The starting design was a 75-residue helical minibinder set against an archaeal plasmid stabilization protein.

Target sequence: MSYSVLVSTTFQRKFQQLKKSFQNKIRKSLKELKNDPYTSKPNCDVKSLIDTHPKKYRLRVGNYRIIYIIENKNVKIIDLIKREVGYVRLE

Starting design: MLTLKEIIKEIRKYSPGPDYWENQLRESPELAKRALKLFMKALKENPGMPSMDKFFAFLDNMKEVKAEIEKEENQ

In silico complex, binder last:
Amino acid sequence: MSYSVLVSTTFQRKFQQLKKSFQNKIRKSLKELKNDPYTSKPNCDVKSLIDTHPKKYRLRVGNYRIIYIIENKNVKIIDLIKREVGYVRLE
Amino acid sequence: MLTLKEIIKEIRKYSPGPDYWENQLRESPELAKRALKLFMKALKENPGMPSMDKFFAFLDNMKEVKAEIEKEENQ
Repeated sequence: MSYSVLVSTTFQRKFQQLKKSFQNKIRKSLKELKNDPYTSKPNCDVKSLIDTHPKKYRLRVGNYRIIYIIENKNVKIIDLIKREVGYVRLE
Repeated sequence: MLTLKEIIKEIRKYSPGPDYWENQLRESPELAKRALKLFMKALKENPGMPSMDKFFAFLDNMKEVKAEIEKEENQ
């Protein structure tokens, strides 16, 4: 039984700001959530987020994380976040 | 039904990218109407949260008309 993947306005705005190469990677990874939003694969790196209410998951694509929740058969993409640590950190 | 100004306002909510897309939409009102109609249908089905397929189709539709304009300019 497949899932419907829905995208929030926040995700839509942030997604359109990304380089096309990252957009294409994200599109491919989001399609995998239709089949299985719980299981991590090489092309769909997902993980549940600890201590979130409602329970949230993240899909990692390069330096970005896509935050989603699952309600019934809907995967609701709520945000797109750049990883704070992964860019230009000189420590 | 919607004026070009209103169409651009709606697209700006979801396409804050470079002025290039905005300029293309202004030069092609028919594209802007088709793209917005498709996207607004998706919003009616899921207010605030259209399916990713409809969102991606909206974006791809805009790319397609841009490509047609570029072909015509190169003739």

All structures and binding effects described here were predicted by computation, and none was measured.

The binder sat mainly on its fourth helix, whose Met52, Phe55, Phe56 and Leu59 covered a largely hydrophobic target patch around Val5, Val7, Phe15 and Leu30. Alongside them, Asp53 and Asp60 formed salt bridges with target Lys34 and Arg27. The preceding binder loop ran along a target strand, while binder residues 13 to 16 met a target helix.

## Met52 to Trp

The binder bearing Met52 to Trp was predicted to stick far worse than the starting design. Met52 had made a backbone hydrogen bond with target Val5 and nestled against Leu30, Lys31 and Lys34. The variant could not be placed reliably, suggesting that a rigid indole was too bulky there.

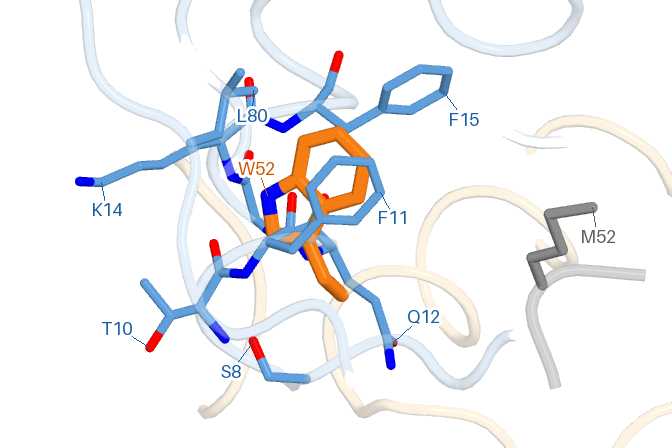
Met52 to Trp, overlaid on the earlier pose near target Phe11, Gln12 and Phe15, with the old side chain gray, the new one orange and target residues blue. Each close-up shows one of several predicted models, with close polar atoms joined by dashes; the text follows the consensus of the predictions, so the two can differ.

## Met49 to Leu

Replacing Met49 with Leu reduced predicted affinity. This loop methionine had lain across target Leu6, Val7, Ser8 and Lys76. No dependable complex emerged with leucine, whose shorter, branched chain may follow the strand less well.

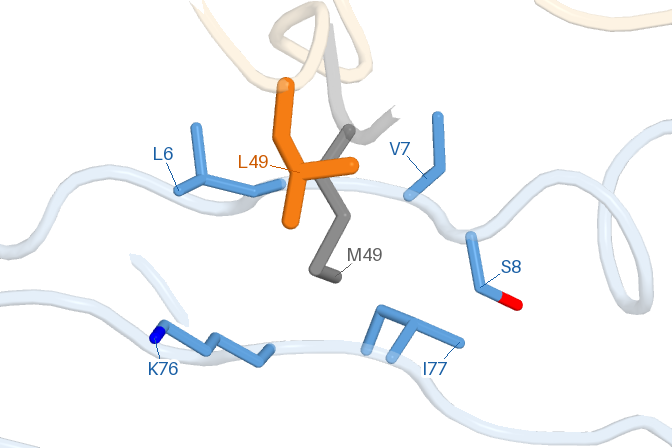
Met49 to Leu, with target Leu6, Val7, Ser8 and Lys76.

## Ser15 to Phe

The Ser15 to Phe variant was expected to bind about equally and was not kept. The loop serine had only grazed target Gln16. The ring rested against that residue, to no evident benefit.

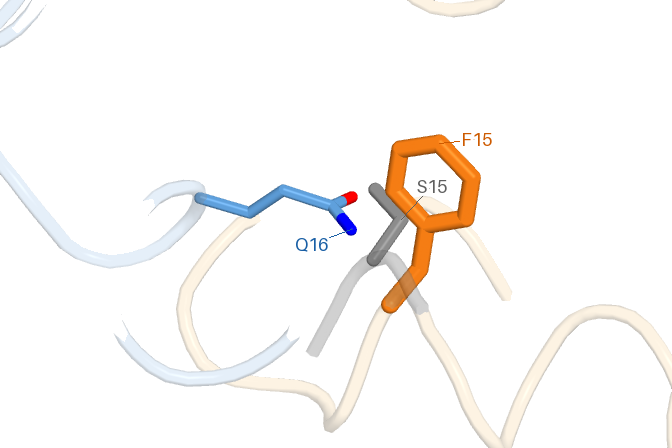
Ser15 to Phe, beside target Gln16.

## Asp60 to Tyr

With Asp60 to Tyr, the modelled binder held the target far less firmly. Neutral tyrosine could not reproduce the salt bridge from helix 4 to target Arg27, and the binding mode became uncertain. Lost charge, added bulk or both may have been responsible.

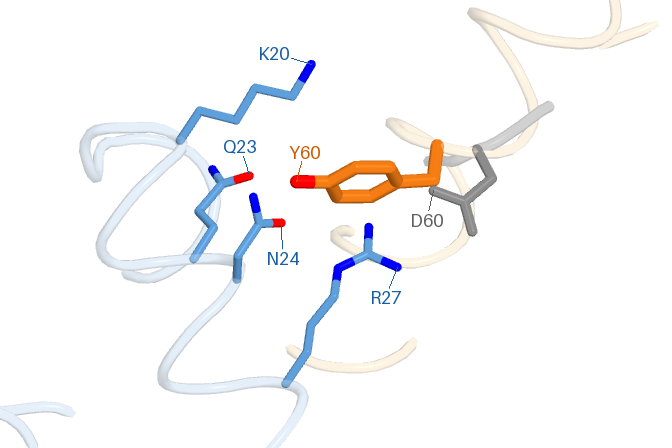
Asp60 to Tyr, overlaid on the earlier pose near target Asn24 and Arg27.

## Phe56 to Tyr

For Phe56 to Tyr, the prediction was much looser binding. Phe56 had pressed against target Phe15 and Arg27, and the variant found no convincing position. The added hydroxyl may have been crowded, or buried without a hydrogen-bond partner.

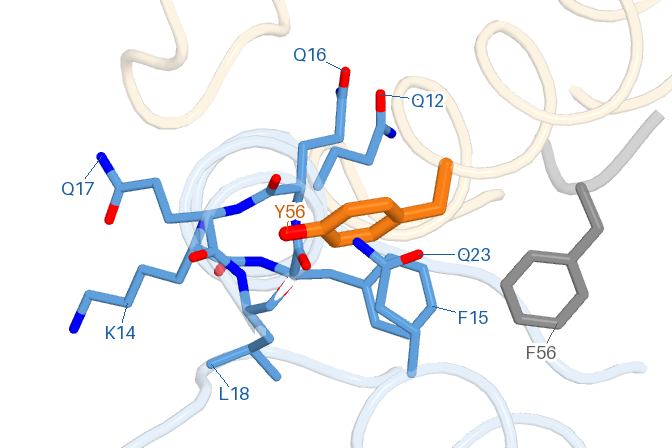
Phe56 to Tyr, overlaid on the earlier pose near target Phe15 and Gln16.

## Lys63 to Trp

Once Lys63 to Trp was introduced, the computed interaction remained about as strong. Lys63, on helix 4, had sat near the like-charged target Lys20, which tryptophan merely brushed. Contact with target Thr9 passed from binder Tyr14 to Pro16. Removing the repulsion apparently gained little.

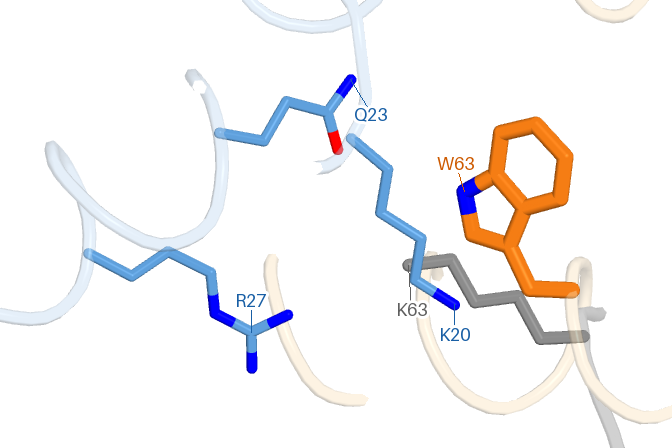
Lys63 to Trp, with target Lys20, Gln23 and Arg27.

## Met49 to Tyr

The binder bearing Met49 to Tyr was predicted to stick worse than the best design so far. Its placement was unresolved, as with leucine, suggesting that flexible methionine better suited the target strand around Leu6 and Val7.

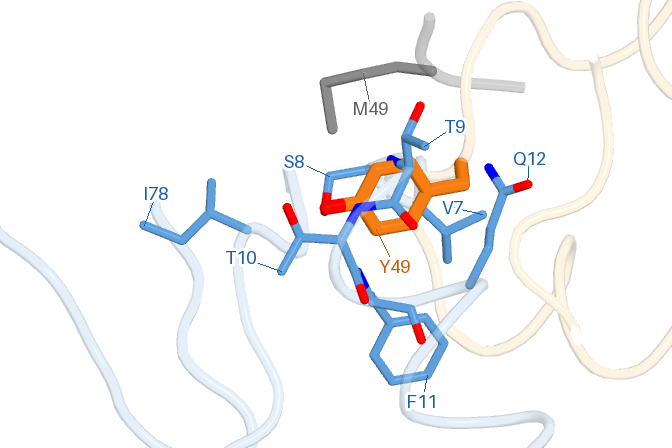
Met49 to Tyr, overlaid on the earlier pose near target Val7, Ser8 and Thr9.

## Positions 13, 46, 50 and 52

Together, Lys13 to Gln, Asn46 to Glu, Pro50 to Met and Met52 to Glu reduced predicted affinity. Lys13 and Pro50 had made backbone hydrogen bonds to target Arg13 and Val7, while Asn46 had skimmed Leu6. The new contacts were uncertain. A charge in the largely nonpolar site of Met52 was a plausible cause, but was not tested alone.

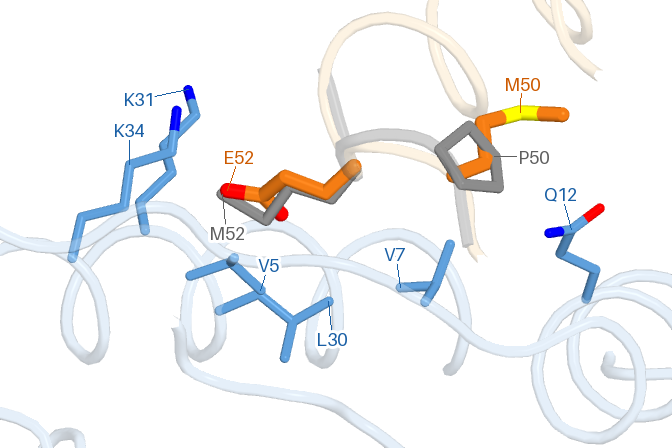
Met52 to Glu and Pro50 to Met, with target Val5, Val7, Leu30 and Lys34.

## Positions 15, 52, 56 and 63

The variant combining Ser15 to Phe, Met52 to Trp, Phe56 to Met and Lys63 to Asp was expected to bind worse. It gave no trustworthy arrangement. Altering the residues that faced target Leu30 and Phe15 may have disturbed the central packing, although individual effects could not be separated.

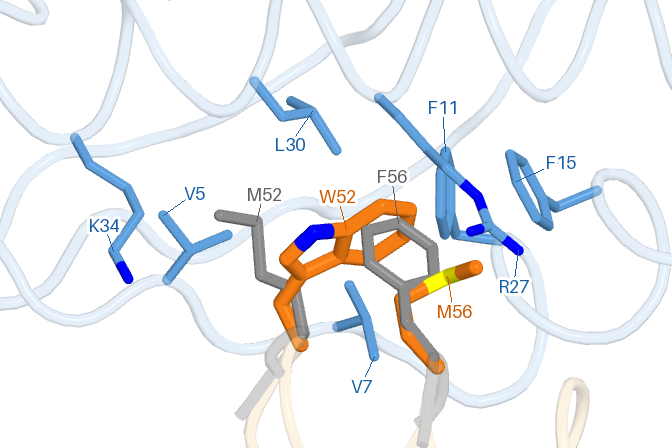
Met52 to Trp and Phe56 to Met, with target Val5, Phe15, Arg27 and Leu30.

## Phe55 to Asp

With Phe55 to Asp, the modelled binder held the target much less firmly. The ring had spanned target Val7, Gln12, Phe15 and Gln16, bridging strand and helix. The variant had no well-defined fit, probably because aspartate left a gap and brought charge onto a nonpolar surface.

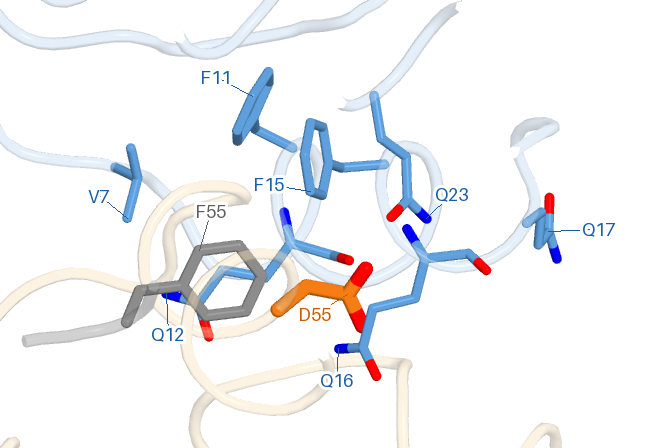
Phe55 to Asp, overlaid on the earlier pose near target Val7, Gln12 and Phe15.

## Lys63 to Gln

For Lys63 to Gln, predicted binding roughly matched the best design so far, still the starting sequence. Glutamine removed the like charge near target Lys20 but found no lasting partner, and binder Tyr14 lost contact with target Thr9.

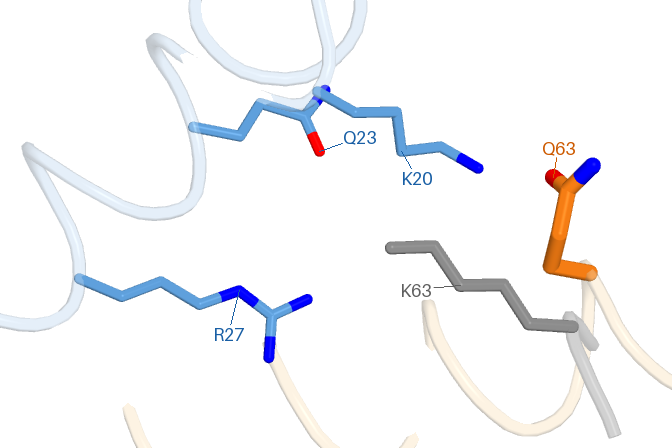
Lys63 to Gln, with target Lys20, Gln23 and Arg27.

## Pro50 to Asp

Once Pro50 to Asp was introduced, the computed interaction strengthened. The loop proline had shared a backbone hydrogen bond with target Val7. Aspartate instead lay against target Ser4 and Val5, hydrogen-bonded to the Val5 backbone and formed a salt bridge with Lys34.

The binder shifted, so that its Ser51 took over from Met49 at target Leu6 and Val7. Binder Tyr20 reached target Gln16, and binder Tyr14 left target Thr9. The new polar anchoring probably explained the gain, and Asp50 was carried forward.

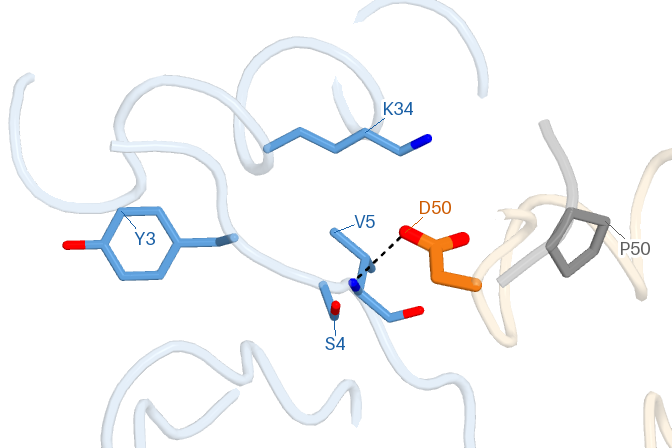
Pro50 to Asp, with the old binder overlaid on the new pose near target Ser4, Val5 and Lys34.

## Tyr20 to Ala

The binder bearing Tyr20 to Ala was predicted to stick about as well as the best design so far. Alanine gave up the packing and hydrogen bond from helix 2 to target Gln16, which evidently contributed little. Tyr20 was retained.

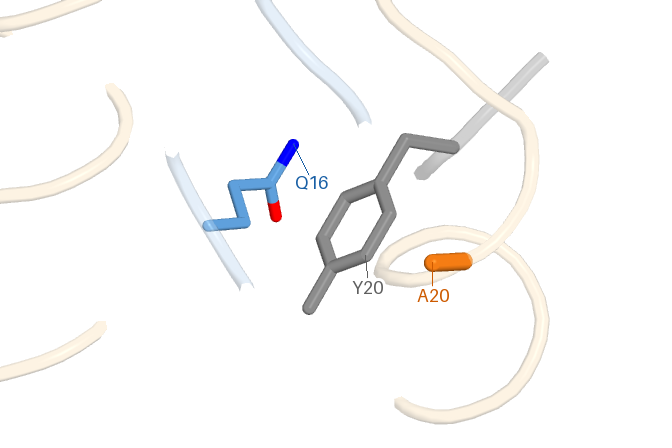
Tyr20 to Ala, beside target Gln16.

## Asp50 to Glu

Replacing Asp50 with Glu reduced predicted affinity. Glutamate hydrogen-bonded to target Ser4 but lost the links to Val5 and Lys34, while binder Tyr20 gained contact with target Arg13. The extra methylene seemingly carried the carboxylate past its partners.

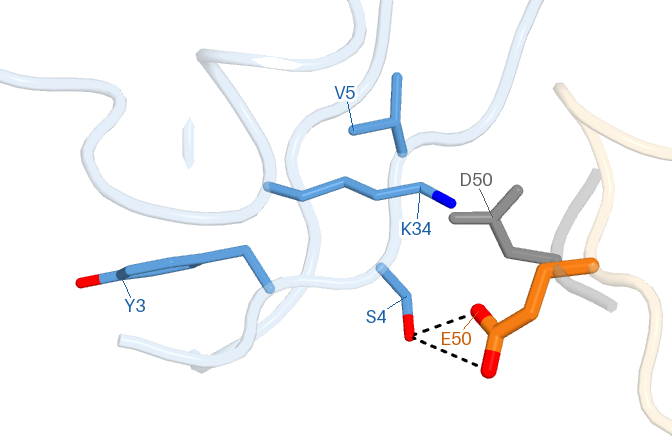
Asp50 to Glu, with target Ser4, Val5 and Lys34.

## Positions 18, 20, 53 and 56

The variant combining Pro18 to Asn, Tyr20 to Ile, Asp53 to Glu and Phe56 to Ile was expected to bind far worse. Its orientation could not be established. Losing the ring against target Phe15, Arg27 and Leu30 may have mattered, as may lengthening the acid paired with Lys34, but neither change was isolated.

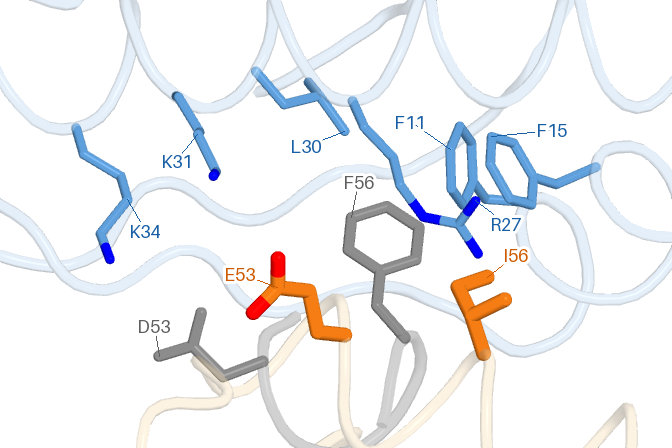
Phe56 to Ile and Asp53 to Glu, with target Phe15, Arg27, Leu30 and Lys34.

## Positions 18, 21, 61 and 63

With Pro18 to Asn, Trp21 to Ile, Asn61 to Ile and Lys63 to Asp, the modelled binder held the target more firmly. Where the loop proline had hardly reached target Thr9, Asn18 hydrogen-bonded to target Gln12 and Gln16. The other three positions had lacked stable contacts. Now Ile21 on helix 2 touched target Gln16 and Asp63 formed a salt bridge with target Lys20, while Ile61 remained unengaged.

Binder Ser15 and Pro16 also gained hydrogen bonds to target Gln12 and Thr9, respectively. No single replacement could be credited, and all four were carried forward.

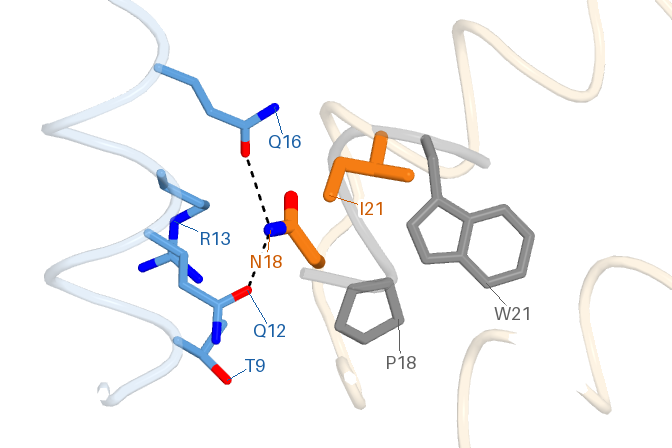
Pro18 to Asn and Trp21 to Ile, with the old binder overlaid on the new pose near target Thr9, Gln12 and Gln16.

## Ser15 to Phe, revisited

For Ser15 to Phe on this background, the prediction was much tighter binding, and the replacement was kept. The contacts did not explain the gain: a hydrogen bond to target Gln12 became a glancing touch, and binder Ile21 left target Gln16. The same replacement had been neutral earlier, so its value apparently depended on the intervening changes.

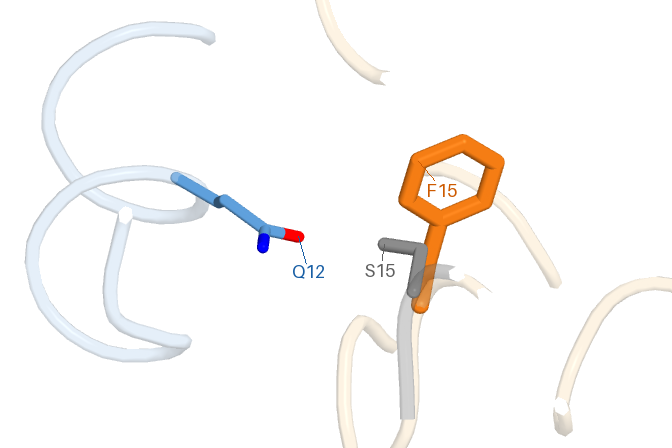
Ser15 to Phe, beside target Gln12.

## Asp50 to Tyr

Once Asp50 to Tyr was introduced, the computed interaction weakened sharply. Tyrosine leaned on target Ser4 without the Val5 hydrogen bond or Lys34 salt bridge, and binder Met52 lost contact with target Lys31. Together with the glutamate result, this suggested that the site needed a short acid.

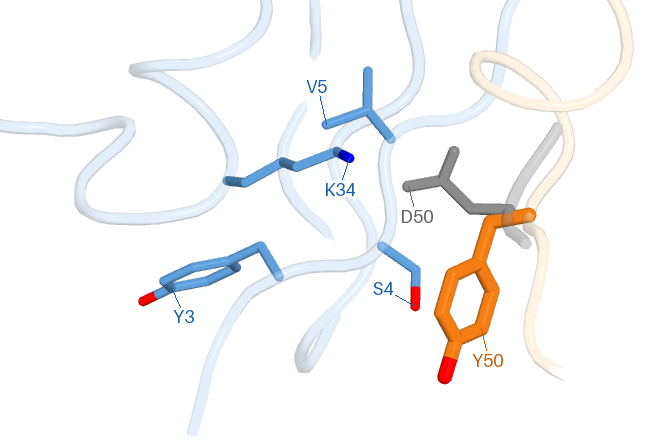
Asp50 to Tyr, with target Ser4, Val5 and Lys34.

## Final design and target preferences

The best design overall carried Ser15 to Phe, Pro18 to Asn, Trp21 to Ile, Pro50 to Asp, Asn61 to Ile and Lys63 to Asp. It was predicted to bind far better than the start.

Final design: MLTLKEIIKEIRKYFPGNDYIENQLRESPELAKRALKLFMKALKENPGMDSMDKFFAFLDIMDEVKAEIEKEENQ

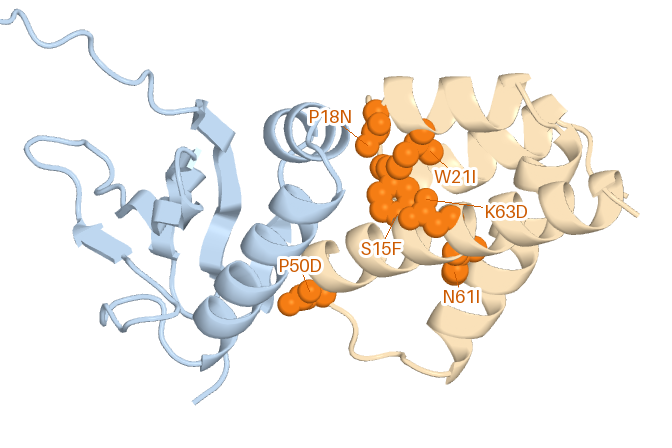
The final complex, with the target pale blue, the binder pale orange and side chains that differ from the start as orange spheres.

The predictions favored a closely fitted hydrophobic face on binder helix 4, with flexible methionine at 52 and phenylalanine at 55 and 56, supported by Leu59, which was never varied. Around it they favored acids facing the target's basic residues: Asp50 and Asp53 at Lys34, Asp60 at Arg27 and Asp63 at Lys20. Binder Asn18 offered an amide to target Gln12 and Gln16, although it and Asp63 were tested only in combinations. Phenylalanine at binder position 15 helped only after other changes, and Tyr20 appeared dispensable when tested.

The predictions argued against extra bulk at binder position 52, a hydroxyl at 56, charge within the hydrophobic face, and leucine or tyrosine at 49. They also disfavored lengthening Asp50 or trading either Asp50 or Asp60 for a neutral aromatic side chain.